The target was a DUF1918 domain-containing protein from Microbacteriaceae, possibly a single domain of a longer chain. Its binding site combined hydrophobic side chains from strands and a short helix with loops offering exposed backbone and charged groups. The binder was a 113-residue nanobody, numbered sequentially rather than by an antibody scheme. All structures and binding effects here were computed, and none was measured.

Target sequence: MARIHIKRLAELKAGDQLIAVDGQKRHTPLTVQDPLGYIGAGDVQGVRFVPPAGSELDWVFYPGQMDGQDMEVERPE

Starting nanobody: DVQLQASGGGSVQAGGSLRLSCVASQNIYRFNALGWYRQVPGSQRERVALINLDDISYAGSVEGRFTISRDNAKNSIYLQMNNLKPEDSAVYYCRARGFFDYWGQGTQVTVSS

Structure prediction before any mutation:
């Protein structure tokens, strides 16, 4: 596992764990399911995360929502 | 930290309208889900209206009567409730989800026949 800091969603890879944003940690990290790519039938690109247990919502983030923030990531090797 | 302040509830006769507002302390653009939920004492909180990834959905019981909207410039989420029924009486909670999940404190809606 490698711990890295990124500022752009485009840097995420499948299996990465998003641990914290701007120094605020999540109790359960979000795991990248699909790296940046087209979402659904639209022209919009996002990163899809594995839904946390019990979640009924899509867990997709767009670059405009996250880019520029300090994202702390654990990357499996 | 994000705070959500819900307002606009009140008492109204059946057939009336109310507009709920929810003001966030941060830019709501950063959230990937925004919604309204309601709860009657003794029941589980139910989803009423949701904006998820720019897709809008409604509970079947309110479709055609309620409209969710957002105003990013005002950091606000709205619920326009038309043709209200006594069954719509509940505490209404706004929700904003991003990396973290935030809830408003609720606003009471009471519809009398």
């Amino acid at each position: 596992m490698a711990r890295i800091h990124i500022k752009r969603l485009a840097e995420l890879k499948a299996g990465d764990q998003l641990i914290a944003v701007d120094g605020q940690k999540r109790h359960t990290p979000l795991t990248v399911q699909d790296p940046l790519g087209y979402i659904g039938a639209g022209d919009v690109q996002g990163v899809r995360f594995v839904p946390p247990a019990g979640s009924e919502l899509d867990w997709v983030f767009y670059p405009g929502q996250m880019d520029g923030q300090d994202m702390e990531v654990e990357r499996p090797e | 930290d994000v705070q959500l302040q819900a307002s606009g509830g009140g008492s109204v006769q059946a057939g009336g309208s109310l507009r709920l507002s929810c003001v966030a302390s941060q830019n709501i653009y950063r959230f990937n889900a925004l919604g309204w939920y309601r709860q009657v004492p003794g029941s589980q909180r139910e989803r009423v209206a949701l904006i998820n990834l720019d897709d809008i959905s409604y509970a079947g019981s309110v479709e055609g009567r309620f409209t969710i909207s957002r105003d990013n410039a005002k950091n606000s989420i709205y619920l326009q409730m038309n043709n209200l029924k006594p069954e719509d009486s509940a505490v209404y909670y706004c929700r904003a989800r991003g990396f973290f999940d935030y809830w408003g404190q609720g606003t009471q809606v009471t519809v009398s026949s």

In the starting model, the binder's CDR1 lay against target Gly64 and Gln65, and its CDR2 followed the target loop from Leu57 to Tyr62. CDR3 reached both that loop and the stretch from Leu18 to Leu30. Each candidate was built on the incumbent, the best design up to that point, and compared with it.

Following p.Leu53Asn + p.Phe99Met, the binder was predicted to bind more strongly. In CDR2, Leu53 had rested on target Asp58, Val60 and Tyr62. Asn53 kept Tyr62 and hydrogen-bonded to Gln65 and the Val60 backbone. In CDR3, Met99 retained the phenylalanine's contacts with target Leu18, Val21 and Leu30 and its backbone bond to Arg26, gave up Ala20, and reached Phe49, Phe61 and Met66. A flexible chain plausibly fitted this hydrophobic pocket better than a rigid ring, although neither substitution was tested alone. Both were carried forward.

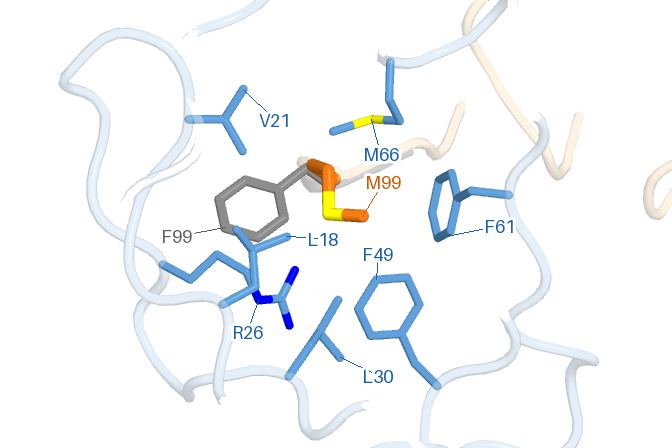
Binder p.Phe99Met among target Leu18, Val21, Leu30, Phe49, Phe61 and Met66, with the old side chain gray, the new one orange and target residues blue. Dashes in these pictures mark polar contacts in a single prediction; only those that persist from model to model count as bonds in the text.

Our model estimated that p.Arg97Phe + p.Phe100Trp diminished binding. CDR3's Arg97 had lain against target Leu57 and Trp59 and hydrogen-bonded to the Asp58 backbone, whereas Phe97, with no side-chain donor, kept only Leu57. Phe100 had covered target Val21, Gln24, Lys25 and Arg26, but the bulkier tryptophan missed the last two. Either loss could have contributed, and the pair was dropped.

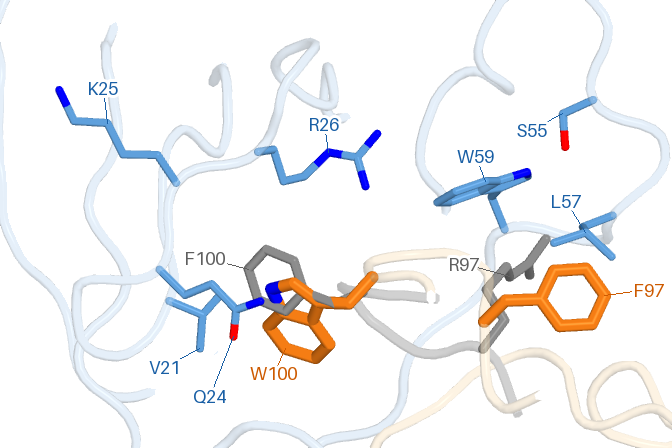
Binder p.Arg97Phe + p.Phe100Trp with target Gln24, Lys25, Arg26, Leu57 and Trp59.

The predicted grip of the p.Leu50Arg + p.Phe100Leu variant loosened sharply. Arg50 in CDR2 made fuller contact with target Leu57 than the leucine had, but Leu100 lost target Val21 and Lys25. Binder Asn32 also lost its hydrogen bond to the Val60 backbone. A branched side chain may have covered the target loop less well than a flat ring, though the arginine's share of the cost was unknown.

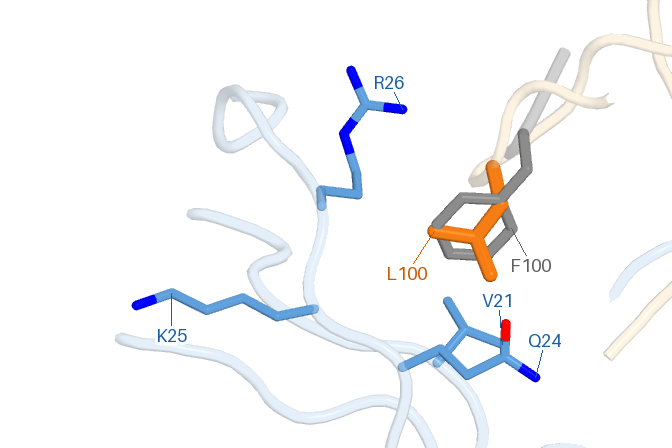
Binder p.Phe100Leu beside target Val21, Gln24, Lys25 and Arg26.

The predicted affinity of p.Phe100Tyr was severely compromised. Tyr100 hydrogen-bonded to the backbone of target Val21 and Gln24, and framework Arg47 gained a salt bridge to target Glu56. However, the ring no longer packed against Val21 or Lys25. This single substitution suggested that the close fit of plain phenylalanine was worth more than the bonds an added hydroxyl could make.

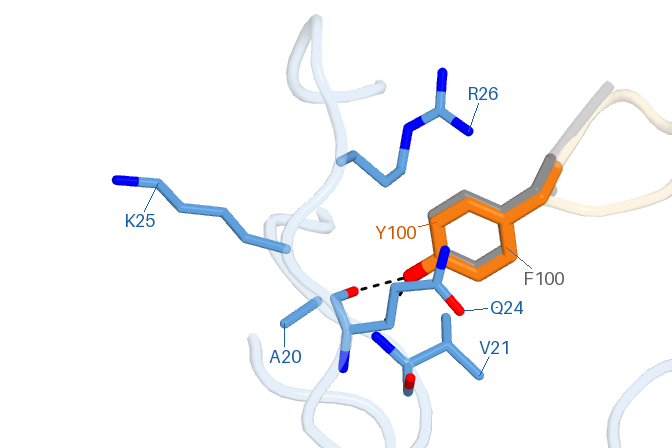
Binder p.Phe100Tyr beside target Val21, Gln24, Lys25 and Arg26.

Following p.Phe31Leu, modelled binding was much weaker. Both side chains at this CDR1 position only grazed target Gln65. The difference appeared nearby, where binder Tyr29 lost its hold on Gly64 and Gln65 while Arg30 gained contacts with Gln65 and Gln69. Phe31 therefore probably supported the shape of the loop that presented Tyr29.

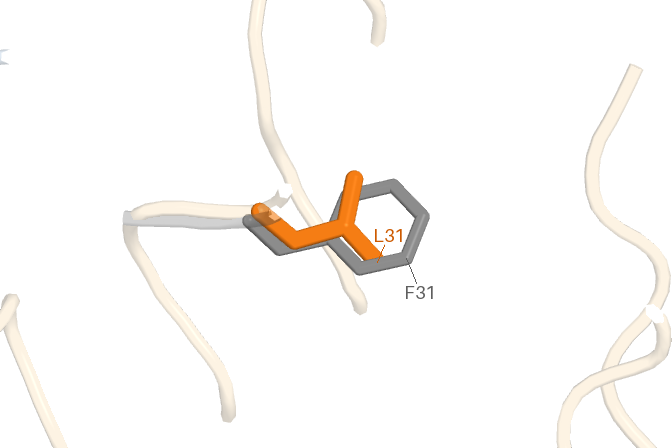
Binder p.Phe31Leu, with no target residue near enough to be drawn.

Our model estimated that p.Tyr29Leu + p.Tyr102Ala greatly diminished binding. Leu29 kept the packing and backbone bond with target Gln65 but lost Gly64, whose lack of a side chain can let an aromatic ring lie close. Ala102 gave up CDR3's faint contact with target Gln24. New polar contacts formed elsewhere, but the bonds from binder Asn32 to Val60 and from Asn53 to Gln65 disappeared.

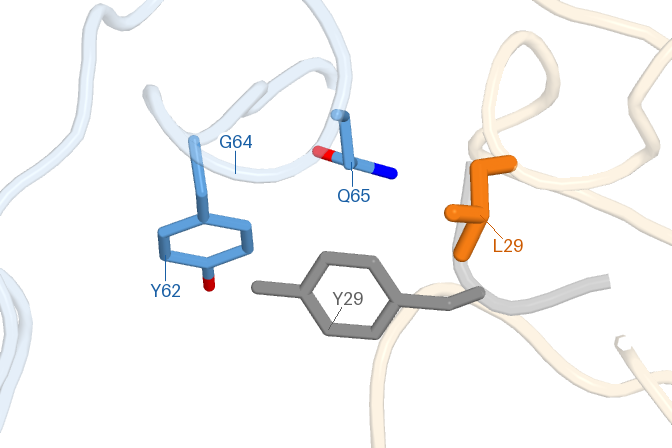
Binder p.Tyr29Leu near target Tyr62, Gly64 and Gln65.

With p.Arg97Tyr + p.Phe100Met, the computed grip loosened markedly. Tyr97, like Phe97, kept target Leu57 but lost Trp59 and the Asp58 backbone bond. Met100 touched only Gln24 of the patch that phenylalanine had covered. The flexibility that seemed useful at position 99 apparently did not suit its neighbor, although the two substitutions could not be separated.

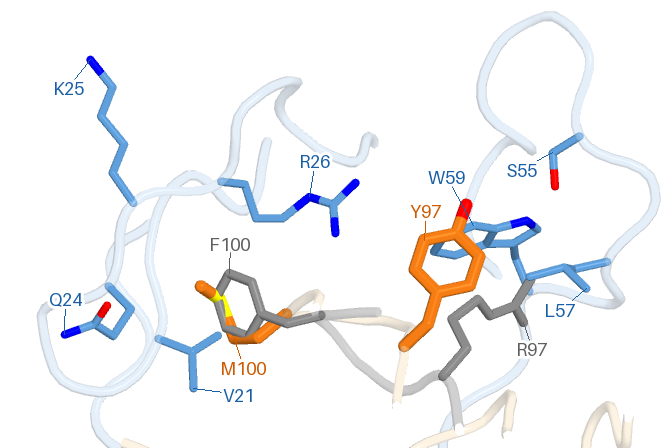
Binder p.Arg97Tyr + p.Phe100Met with target Gln24, Lys25, Arg26, Leu57 and Trp59.

Predicted affinity for p.Leu50Asn + p.Asn52Tyr was essentially unaltered. Position 50 remained at the fringe of target Leu57. Tyr52 kept the asparagine's bond to the Asp58 backbone, added one to the Val60 backbone, and lay against Leu57 and Asp58. Meanwhile binder Arg97 lost Leu57, and Tyr29 lost its backbone bond to Gln65. Gains and losses may have cancelled, and the incumbent stayed.

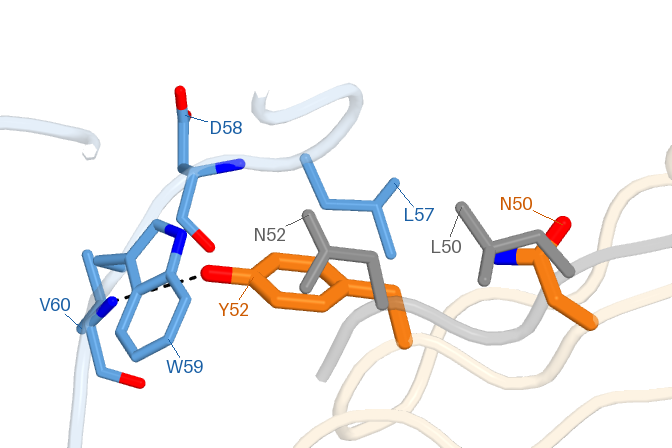
Binder p.Leu50Asn + p.Asn52Tyr along target Leu57, Asp58, Trp59 and Val60.

Following p.Asp55Lys, the binder was expected to bind more strongly. Asp55 in CDR2 had made no lasting target contact, whereas Lys55 formed a salt bridge with target Asp58. The longer, positive side chain could reach that carboxylate, and the charge reversal may also have relieved repulsion. The substitution joined p.Leu53Asn + p.Phe99Met in the new incumbent.

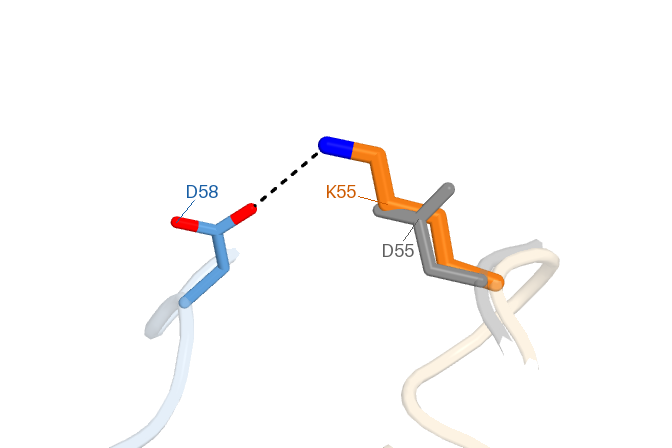
Binder p.Asp55Lys with target Asp58.

Our model estimated that p.Arg30Asp diminished binding. In the incumbent, CDR1's Arg30 lay against target Gln69 and hydrogen-bonded to it. Asp30 lost both interactions and merely brushed Gly64 and Gln65. It was probably too short to reach, and its negative charge may have been unwelcome on an acidic target.

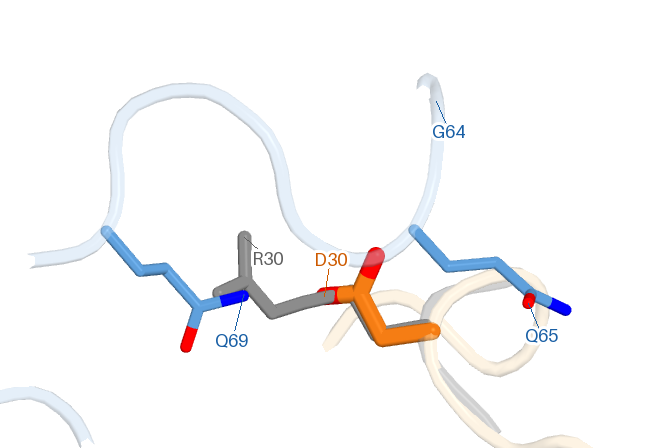
Binder p.Arg30Asp near target Gly64, Gln65 and Gln69.

The modelled grip of the p.Phe31Tyr + p.Asn32Arg variant loosened. Tyr31 stayed as peripheral to target Gln65 as phenylalanine had been. Arg32 kept target Phe61 and reached Trp59, but lacked the asparagine's bond to the Val60 backbone, and binder Arg97 lost Trp59. The new arginine may simply have displaced the existing one at the price of a hydrogen bond, though an effect of Tyr31 could not be excluded.

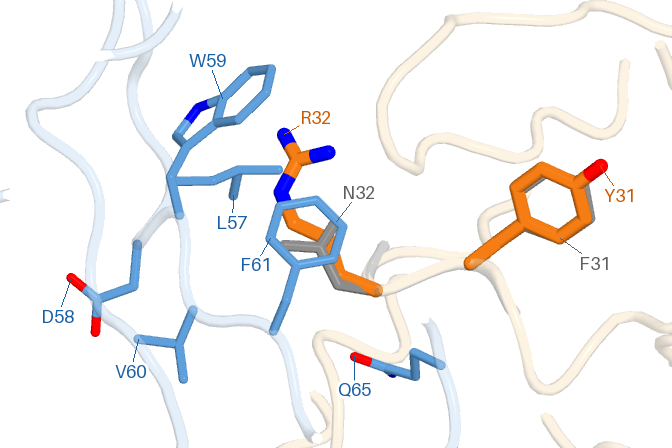
Binder p.Phe31Tyr + p.Asn32Arg with target Trp59, Val60, Phe61 and Gln65.

For p.Asp54Gly + p.Ser57Thr, predicted affinity was about the same. Neither CDR2 position held the target before or after. The surrounding interface nevertheless shifted: binder Ala33 and Asn52 gained target Leu57 and Asn32 bonded to the Asp58 backbone, while the Lys55 salt bridge, the Asn53 bond to Gln65 and the Arg97 contact with Trp59 vanished. The exchange appeared roughly even and was not kept.

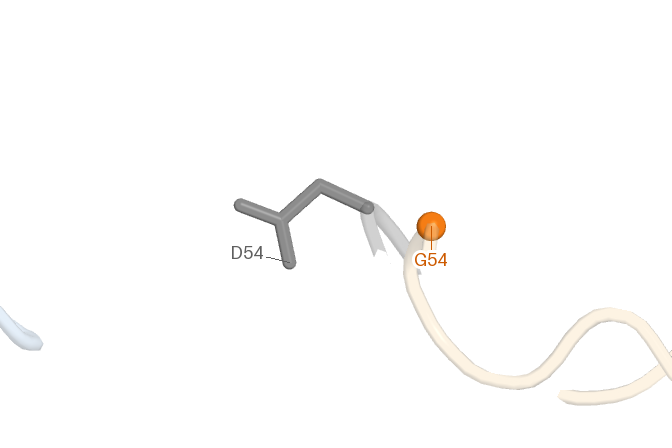
Binder p.Asp54Gly, with no target residue within drawing range.

Following p.Asn53Gly + p.Phe100Asp, predicted binding was far weaker. The complex could not be modelled reliably, so no new contacts could be assigned. Glycine removed the side chain that had engaged target Val60, Tyr62 and Gln65, and aspartate put a small charged group in place of the ring beside Val21. Nearby target Lys25 and Arg26 evidently did not rescue the combination.

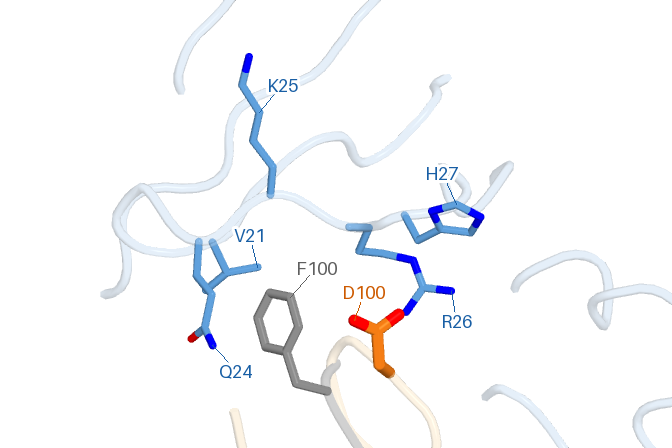
Binder p.Phe100Asp with target Val21, Gln24, Lys25 and Arg26.

Our model estimated that p.Asn52Asp + p.Arg97Ile strongly diminished binding. Asp52 lost the asparagine's bond to the target Asp58 backbone and barely met the loop, consistent with losing a donor and bringing like charges together. Ile97 kept Leu57 but, like the other replacements for this arginine, missed Trp59. Binder Asn53 also lost its bond to Val60.

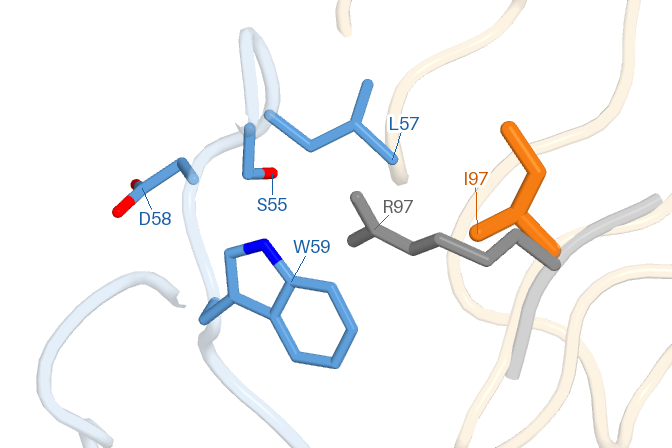
Binder p.Arg97Ile beside target Leu57, Asp58 and Trp59.

The expected grip of the p.Asn53Trp + p.Met99Tyr variant loosened drastically, and no dependable binding arrangement emerged. Tryptophan replaced the compact amide that had bonded to target Val60 and Gln65, while tyrosine brought a rigid ring and a hydroxyl to the position facing the hydrophobic pocket. Crowding at either place was plausible, but there were no contacts to confirm it.

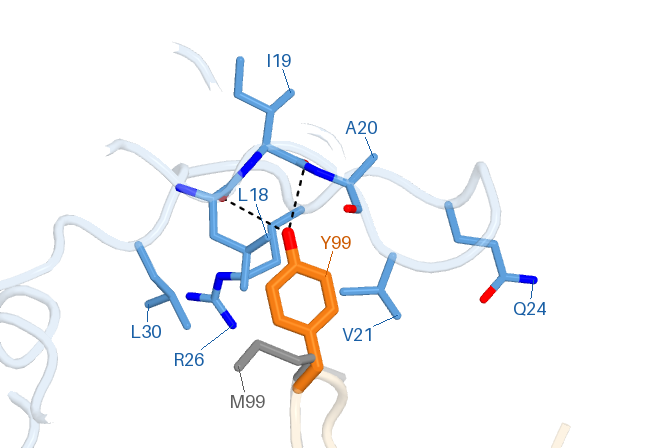
Binder p.Met99Tyr with target Leu18, Val21, Arg26 and Leu30.

Computed affinity for p.Tyr29Asn + p.Gly98Arg was heavily compromised. Asn29 lost target Gly64 and only skimmed Gln65. CDR3's Gly98 had sat lightly by target Trp59 and Phe61, whereas Arg98 reached Met66. Binder Phe100 lost Val21 and the Lys55 salt bridge broke, suggesting that the added bulk, the missing ring or both had shifted the binder.

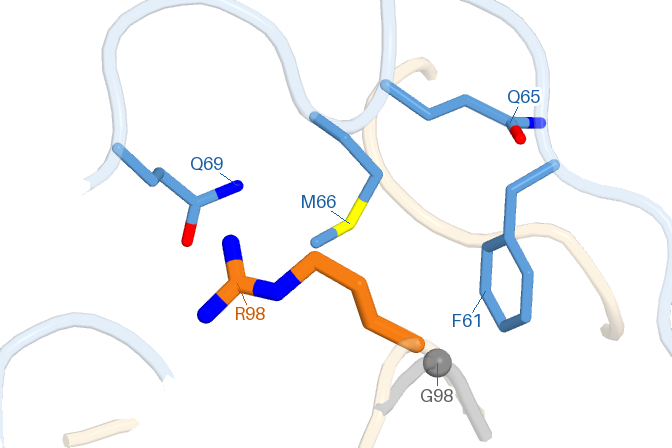
Binder p.Gly98Arg near target Phe61, Gln65, Met66 and Gln69.

The best design overall carried p.Leu53Asn + p.Asp55Lys + p.Phe99Met. It was predicted to bind far better than the starting nanobody, with moderate confidence in the modelled interface.

Final nanobody: DVQLQASGGGSVQAGGSLRLSCVASQNIYRFNALGWYRQVPGSQRERVALINNDKISYAGSVEGRFTISRDNAKNSIYLQMNNLKPEDSAVYYCRARGMFDYWGQGTQVTVSS

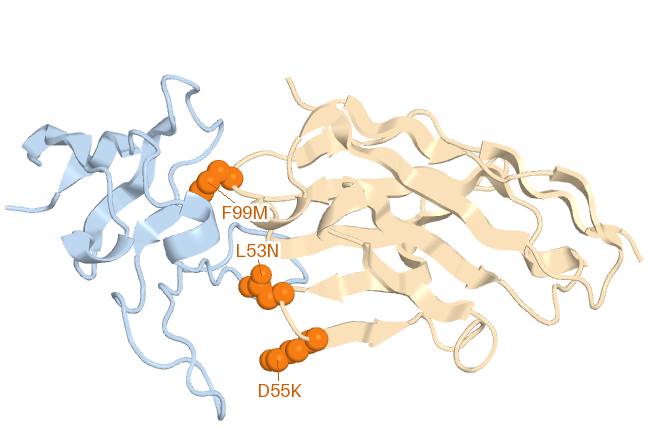
The final complex, with the target pale blue, the binder pale orange and the side chains that differ from the start as orange spheres.

The predictions favored a hydrophobic CDR3 anchor, with flexible Met99 among target Leu18, Val21, Leu30, Phe49, Phe61 and Met66, and Phe100 across Val21 and Gln24 to Arg26. Along the target loop from Leu57 to Tyr62, they favored backbone hydrogen bonds from binder Asn32, Asn52 and Asn53, the long side chain of Arg97 against Leu57 and Trp59, and a positive charge at position 55 facing Asp58. In CDR1, they favored aromatic Tyr29 on target Gly64 and Gln65, Phe31 as its likely support, and Arg30 reaching Gln69. Positions 54 and 57 tolerated modest changes together, as did 50 and 52 when Tyr52 preserved the backbone bond.

Every candidate that replaced Phe100, Arg97 or Tyr29 was predicted to bind less well, although among these positions only 100 was changed alone. The models also argued against aspartate at 30 and leucine at 31 and, on the weaker evidence of paired substitutions, against aspartate at 52 and added bulk at 32, 53, 98 or 99.